Fitting a nanobody to the helix of a bacterial toxin

A phenylalanine sits on a helix of a bacterial toxin, with alanines and an isoleucine nearby and an aspartate one turn further along. That toxin is our target, and the binder is a 121-residue nanobody modelled against this patch. Every structure and every effect on binding here comes from computational prediction, with nothing measured.

The target sequence: MPRFHLTRAAADDLTAIFLEGIEQFGLPQADAYHEGLSAIFAFLADYPHAARLREEISPPVRVHPYKAHLVIYDVGNEGEVIILRVRHGREDWTSSNYDG

The starting nanobody: QVQLQESGGGLVQPGGSLRLSCAASGFTFGTLYSSWVRQAPGEGREWVSVIFGSDGATYYVDSVKGRFTIARDNVKNTLYLLMDSLKSDDTAVYYCAKRYFGSSGVSLLYWGQGTQVTVSS

The predicted pose of the binder on its target:
């Protein structure tokens, strides 16, 4: 079982991405994108250090791309992966707040 | 039963090339993700590359980006890692790993036996 947790902010981000995907591309493509995001969460849970820690950000976080989006996450003290945000790569995500 | 078998490793000189293969049986590459992971002597496992099943998106650890290419052939049910411009730091056992939904609906991470890559002059 993947050991990851979505914050409320990340879950809201996923909902927004899905709804925009339906509007722009239709349900089948939105479903495929959502499945891809779910797969990257499982991947990061399997390899929590796949992305380096970005110490230039406060607080430091890890960032891994998926297509047009960035998955912003942290690794807890017991190795659990916490998905903090999922933001479009063209946004200023370094100023985003998250709620775990 | 799901099985993964790597091949194609060997001894090469720096700057050389290798193609690793991972033959799969008992499943098809189609959901979640497939990856290559390596382990150098005395070190932990390091994720190298990943390909996602639904849309074929690929990603690489920074140290291999531009030199390694992950590819998938769903007809042959085979995953590849094409390695160019090899460096001594690439010396490791390379593992194929696949996350796959079993018949129970629970996803599990399956590993191959590994193939040795040695880059040495």
């Amino acid at each position: 079982m993947p050991r990851f947790h979505l914050t409320r902010a990340a879950a809201d981000d996923l909902t927004a991405i899905f709804l925009e995907g339906i509007e722009q591309f239709g349900l089948p493509q939105a479903d495929a994108y959502h499945e891809g995001l779910s797969a990257i969460f499982a991947f990061l849970a399997d390899y929590p250090h796949a992305a380096r820690l970005r110490e230039e950000i406060s607080p430091p976080v890890r960032v891994h791309p998926y297509k047009a989006h960035l998955v912003i996450y942290d690794v807890g003290n017991e190795g659990e992966v916490i998905i903090l945000r999922v933001r479009h790569g063209r946004e200023d995500w370094t100023s985003s707040n998250y709620d775990g | 039963q799901v099985q993964l078998q790597e091949s194609g490793g060997g001894l090469v000189q720096p700057g050389g090339s290798l193609r690793l293969s991972c033959a799969a049986s008992g499943f098809t590459f189609g959901t979640l993700y497939s990856s290559w992971v390596r382990q150098a002597p005395g070190e932990g496992r390091e994720w190298v590359s990943v390909i996602f099943g639904s849309d074929g998106a690929t990603y690489y650890v920074d140290s291999v980006k531009g030199r390694f290419t992950i590819a998938r052939d769903n007809v042959k049910n085979t995953l590849y890692l094409l390695m160019d411009s090899l460096k001594s730091d690439d010396t490791a056992v390379y593992y194929c790993a696949k996350r796959y939904f079993g018949s129970s609906g629970v996803s599990l991470l399956y590993w191959g036996q590994g193939t040795q890559v040695t880059v040495s002059s």

Residues are numbered sequentially along each chain, without an antibody numbering scheme. At the start, the binder's Y33, W47, V50 and F52 surround that phenylalanine, F43. The aspartate, D46, takes a hydrogen bond from the binder's Y33 and forms a salt bridge with its R99. Binder residues D55 and Y59 reach a neighboring stretch of the target, H64 to K67. Each variant is built on the best design so far, the current lead, and compared with it.

V50→I in CDR2, applied to this binder, yields a much looser predicted binder of the toxin. The valine rests against the target's F43, while the isoleucine variant cannot be placed reliably on the target. One extra methyl group may be too much among these particular neighbors, but there are no trustworthy new contacts to confirm that. The starting design remains the current lead.

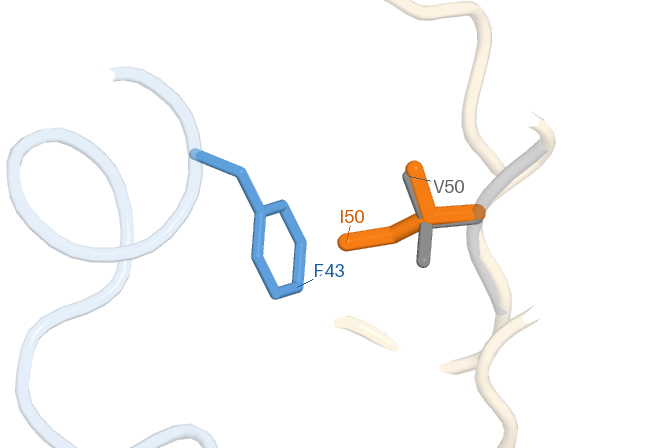
V50→I beside the target's F43, with the variant laid onto the earlier pose, the old side chain in gray, the new one in orange and the target in blue. Only one of the repeated predictions is pictured each time, with dashes for its possible hydrogen bonds; some don't hold up in repeat predictions, and the text doesn't count them.

With F52→I, also in CDR2, the binder is predicted to hold the target more firmly. The phenylalanine touches the target's A39, I40, F43 and Y66, and the isoleucine trades F43 for G36. Elsewhere, the binder's S54 gains hydrogen bonds to the target backbone at A32 and G36, and its Y59 reaches I40, although its L32 and W111 ease away from the target's A39 and Y47. The smaller side chain plausibly lets the loop settle closer to the helix. This variant becomes the current lead.

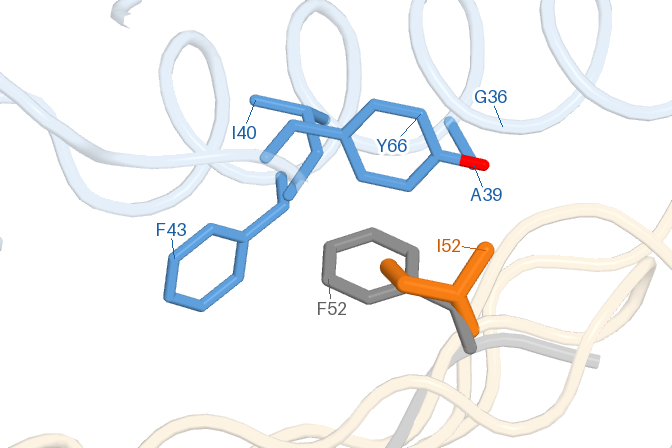
F52→I among the target's G36, A39, I40, F43 and Y66.

Computed affinity following S35→V in CDR1 and R99→Q in CDR3 turns out far lower. In the current lead, S35 only grazes the target's Y47, while R99 pairs with D46. The variant has no dependable binding geometry. Neutral glutamine cannot form a salt bridge, which makes it a likely cause, though the valine may contribute.

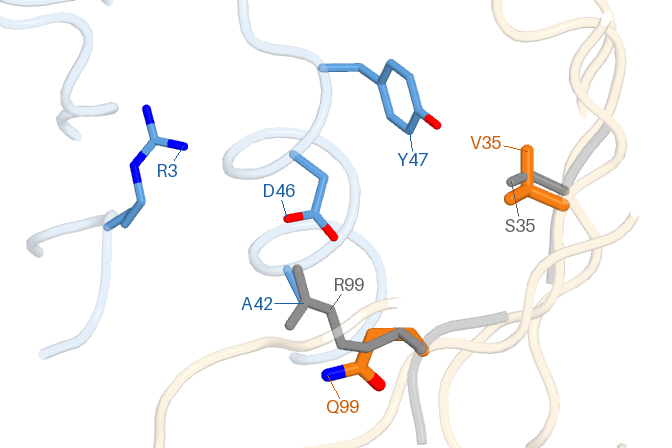
S35→V and R99→Q with the target's R3, A42, D46 and Y47.

Next comes Y33→V in CDR1, and modelled binding drops sharply. The tyrosine lies across the target's A42, F43, D46 and Y47 and hydrogen-bonds to D46. With valine, the prediction finds no convincing arrangement, probably because this short side chain offers neither the ring's reach nor its hydroxyl.

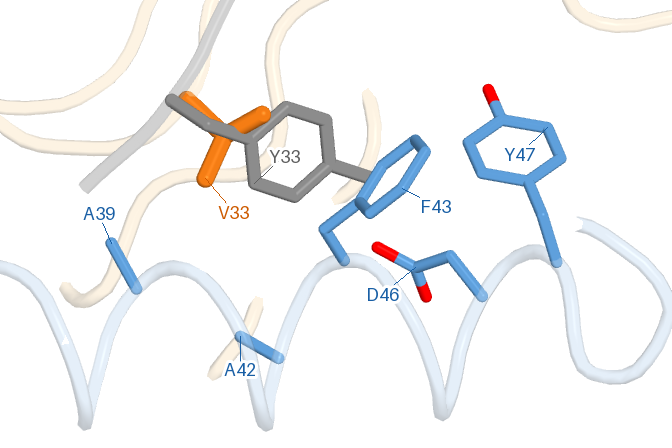
Y33→V laid onto the earlier pose, near the target's A42, F43, D46 and Y47.

As a result of S54→W in CDR2, predicted affinity decreases steeply. The serine sits close enough to the target's helix to hydrogen-bond with the backbone of A32 and G36. The tryptophan variant's placement is uncertain, but such a close approach would seem to leave little room for a bulky double ring.

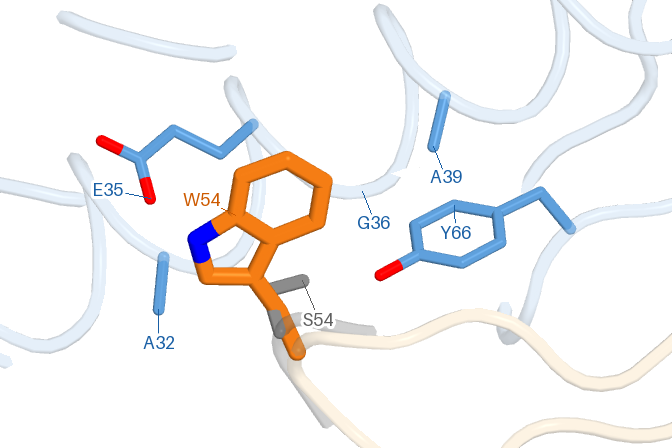
S54→W beside the target's A32, E35, G36 and A39.

For L32→F in CDR1 together with A57→I in CDR2, the predicted effect on binding is unfavorable. Both original residues only skim the target. The new F32 lies against the target's S38, A39 and A42, and I57 meets its K67. However, the binder's S54 loses its backbone hydrogen bonds and I52 leaves the target's Y66. The added bulk may buy local contact at the expense of how CDR2 sits.

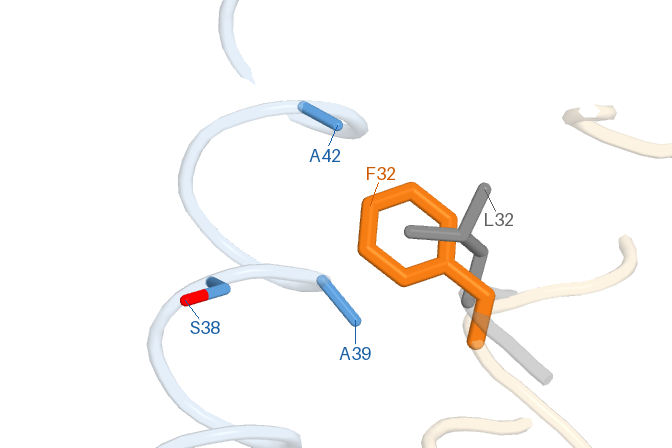
L32→F with the target's S38, A39 and A42.

I52→Q in CDR2 yields a binder expected to be far looser. The isoleucine occupies a largely nonpolar surface formed by the target's G36, A39, I40 and Y66, and the glutamine variant finds no reliable seat. Burying a polar amide there probably costs hydrogen bonds to water that the target cannot replace.

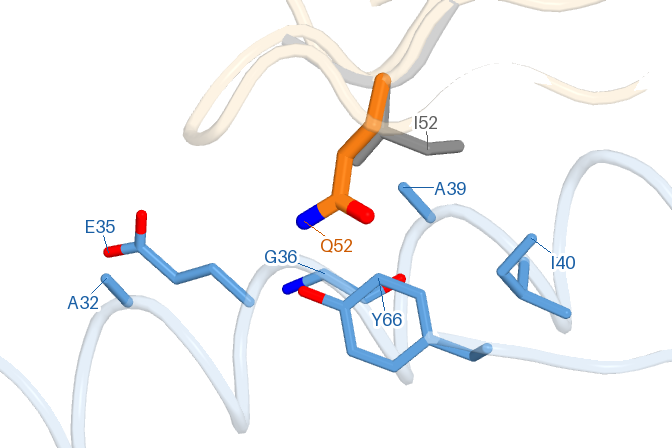
I52→Q laid onto the earlier pose, among the target's G36, A39, I40 and Y66.

With V50→I in CDR2 and G102→T in CDR3, the modelled binder holds the target more firmly. Position 50 touches the target's F43 before and after, while position 102 makes no lasting contact in either form. The binder's L32 regains the target's A39, and I52 gives up G36 and Y66. Why does I50 fare differently now? The smaller residue at 52 may have made room, or T102 may help indirectly, and this variant cannot separate the two. Both mutations join the current lead.

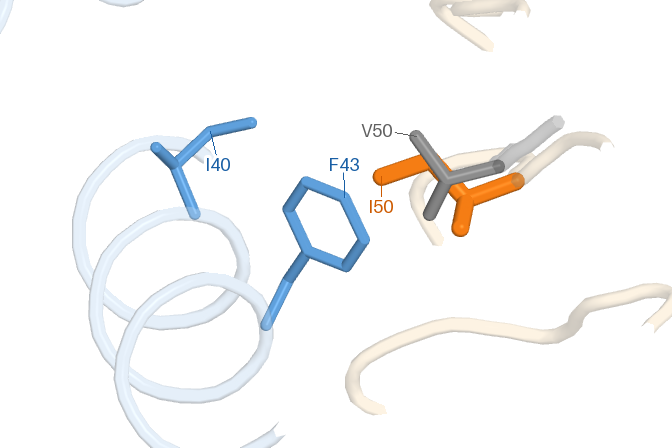
V50→I beside the target's I40 and F43.

Predicted affinity following S54→D in CDR2 and R99→K in CDR3 turns out much lower. The aspartate loses serine's hydrogen bonds to the helix backbone and puts a negative charge near the target's E35. The lysine keeps the salt bridge to D46 and trades the target's P2 for A42, but comes close to its positively charged R3. Repulsion at either site could contribute.

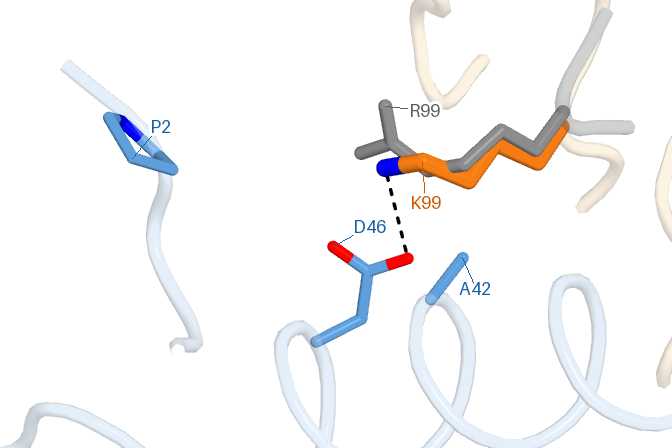
R99→K with the target's P2, A42 and D46.

The next variant tries A57→V alone in CDR2, and modelled binding holds about steady. Where alanine merely brushes the target's Y66 and K67, valine leans on both, but the binder's Y59 loses its own contact with Y66. The gain and loss may cancel. The current lead keeps its alanine.

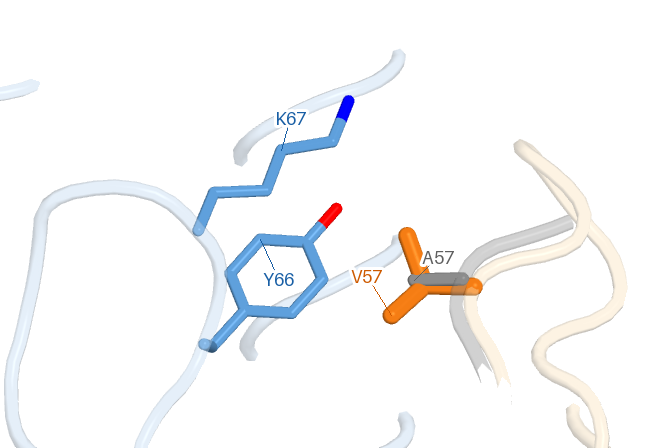
A57→V next to the target's Y66 and K67.

As a result of Y33→W in CDR1 and R99→H in CDR3, expected affinity decreases greatly. These mutations replace both the hydrogen bond donor and the salt bridge partner of the target's D46, and no credible complex emerges. Tryptophan lacks the hydroxyl, and histidine is shorter than arginine and mostly uncharged, so either could leave the aspartate poorly matched.

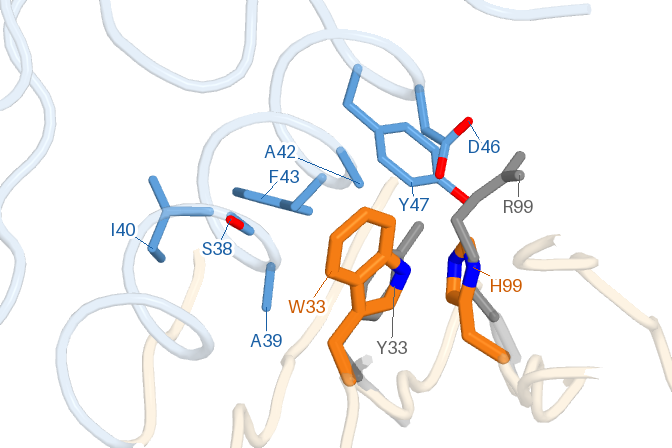
Y33→W and R99→H laid onto the earlier pose, near the target's A42, F43, D46 and Y47.

For D55→S in CDR2 paired with R99→K in CDR3, the computed verdict is strongly unfavorable. Serine preserves the hydrogen bond to the target's Y66 but gives up the aspartate's salt bridge with K67 and its close fit against both residues. The lysine still pairs with D46, and the binder's I52 recovers Y66. The lost charge pair is a plausible cost, but so is the loss of arginine.

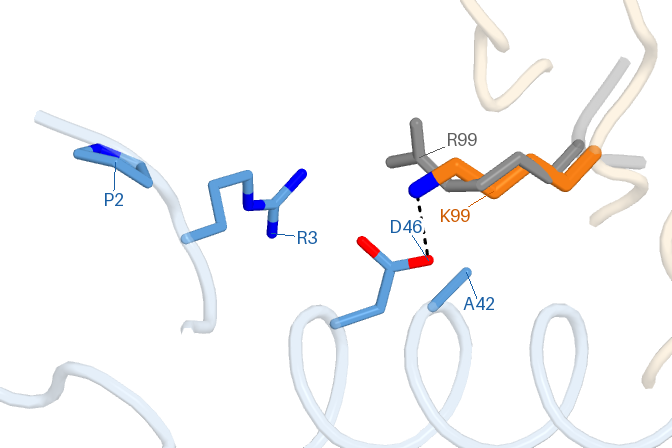
R99→K among the target's P2, R3, A42 and D46.

I50→V and S54→A, applied together in CDR2, yield a looser predicted binder. Valine still reaches the target's F43. Alanine touches the target's E35 but has no hydroxyl to bond with the backbone of A32 and G36. The binder's Y59 and R99 also slip away from Y66 and P2, respectively. The missing hydrogen bonds are a reasonable suspect, though neither mutation is isolated.

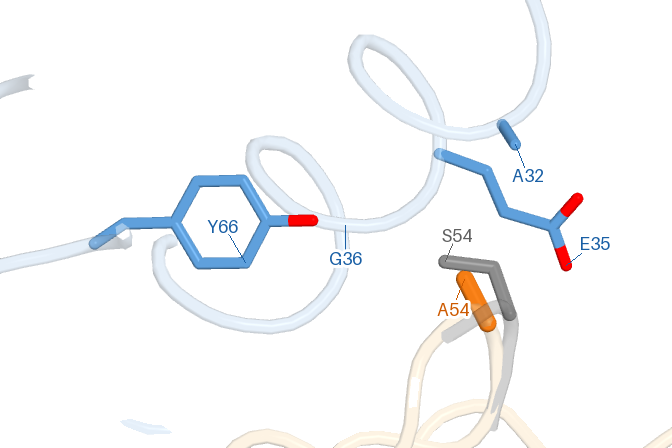
S54→A with the target's A32, E35, G36 and Y66.

With G30→T in CDR1 and A57→V in CDR2, the binder is expected to grip the target more firmly. V57 rests against the target's K67, the binder's Y59 again loses Y66, and position 30 has no stable contact before or after. Since A57→V alone is about neutral on the same lead, T30 appears to matter, by itself or together with the valine. The contacts do not explain how, although replacing a flexible glycine might steady CDR1. Both mutations are carried forward.

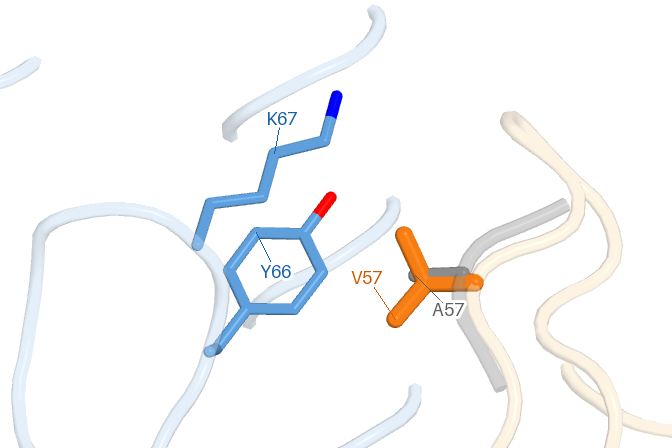
A57→V alongside the target's Y66 and K67.

Modelled affinity following Y59→W in CDR2 and R99→M in CDR3 turns out far lower. The tyrosine fits against the target's I40, H64 and P65 and hydrogen-bonds to the P65 backbone, while the arginine pairs with D46. The variant cannot be positioned with any certainty. Methionine removes the charge and tryptophan changes the ring's size and bonding, so either may be responsible.

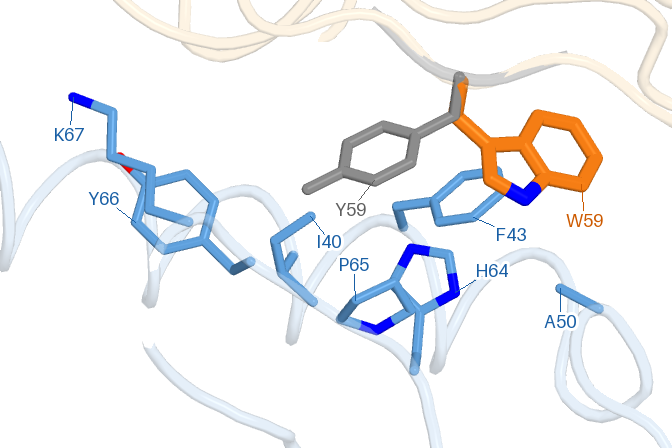
Y59→W laid onto the earlier pose, near the target's I40, H64, P65 and Y66.

Another variant tries I50→L in CDR2 with R99→K in CDR3, and predicted binding drops a long way. Leucine still touches the target's F43, lysine still bridges to D46, and the binder's D55 loses only its snug fit against K67. These contacts do not account for so large a fall. Lysine may be a poor substitute for arginine's broad, flat charged group, or leucine's branching may fit less well.

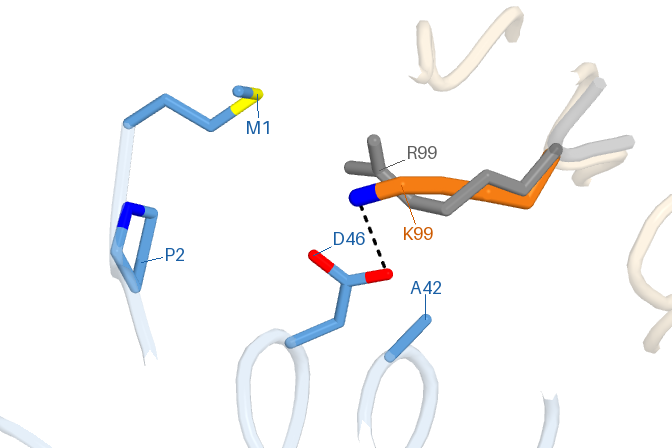
R99→K near the target's M1, P2, A42 and D46.

As a result of T30→G in CDR1 and I50→V in CDR2, both returns to starting residues, computed affinity decreases. Position 30 still has no steady partner, and position 50 still meets the target's F43. The losses appear elsewhere: the binder's S54 drops its hydrogen bond to the target's A32, and D55 no longer nestles against Y66. One or both of the replaced residues may help position CDR2, and the current lead keeps them.

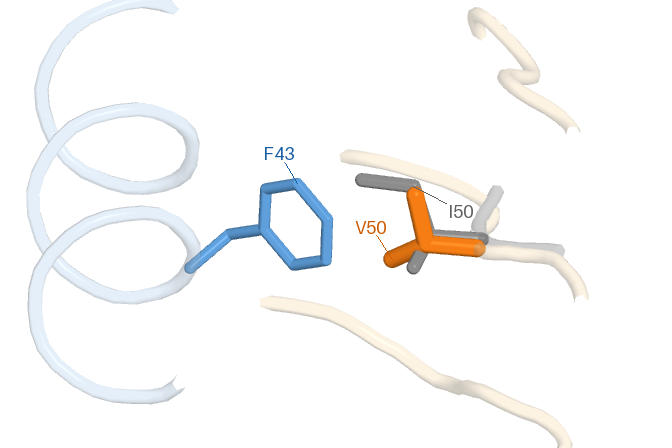
I50→V beside the target's F43.

The best design overall therefore carries G30→T, V50→I, F52→I, A57→V and G102→T. It is predicted to bind far better than the starting nanobody, and its interface is modelled with confidence.

Its sequence: QVQLQESGGGLVQPGGSLRLSCAASGFTFTTLYSSWVRQAPGEGREWVSIIIGSDGVTYYVDSVKGRFTIARDNVKNTLYLLMDSLKSDDTAVYYCAKRYFTSSGVSLLYWGQGTQVTVSS

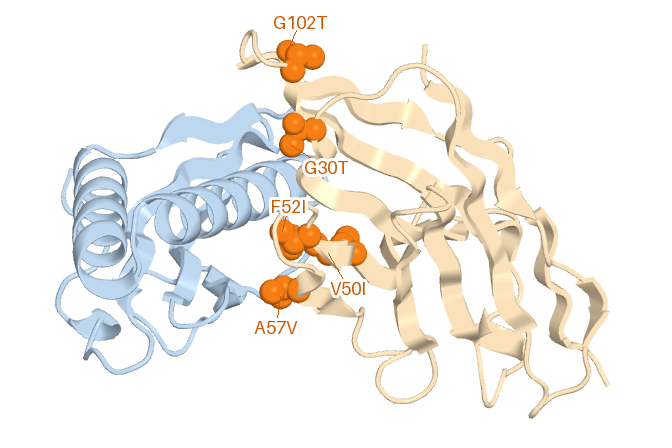
The whole final complex, with the target in pale blue, the binder in pale orange and the side chains that differ from the start as orange spheres.

On this target, the predictions favor a closely fitted nonpolar cover for the helix. The binder's Y33, W47 and I50 enclose the target's F43, while L32 meets A39 and I52 covers A39 and I40. At binder position 52, isoleucine does better than either an aromatic ring or a polar amide. Isoleucine at 50 depends on context, faring well only in designs that also carry I52 and T102. The threonines at 30 and 102 and the valine at 57 belong to favored pairs, with less certain individual roles.

Around that core, the predictions favor specific polar partners from the binder: Y33 and R99 for the target's D46, a small hydroxyl at 54 for the helix backbone, an acidic D55 for Y66 and K67, and Y59 along H64 and P65. Every variant that replaces R99 fares far worse, even with lysine, although each also carries a second mutation. The changes to avoid, by these predictions, are shrinking Y33, making position 52 polar, putting bulk or negative charge at 54, and adding large side chains at the rim that may unseat CDR2.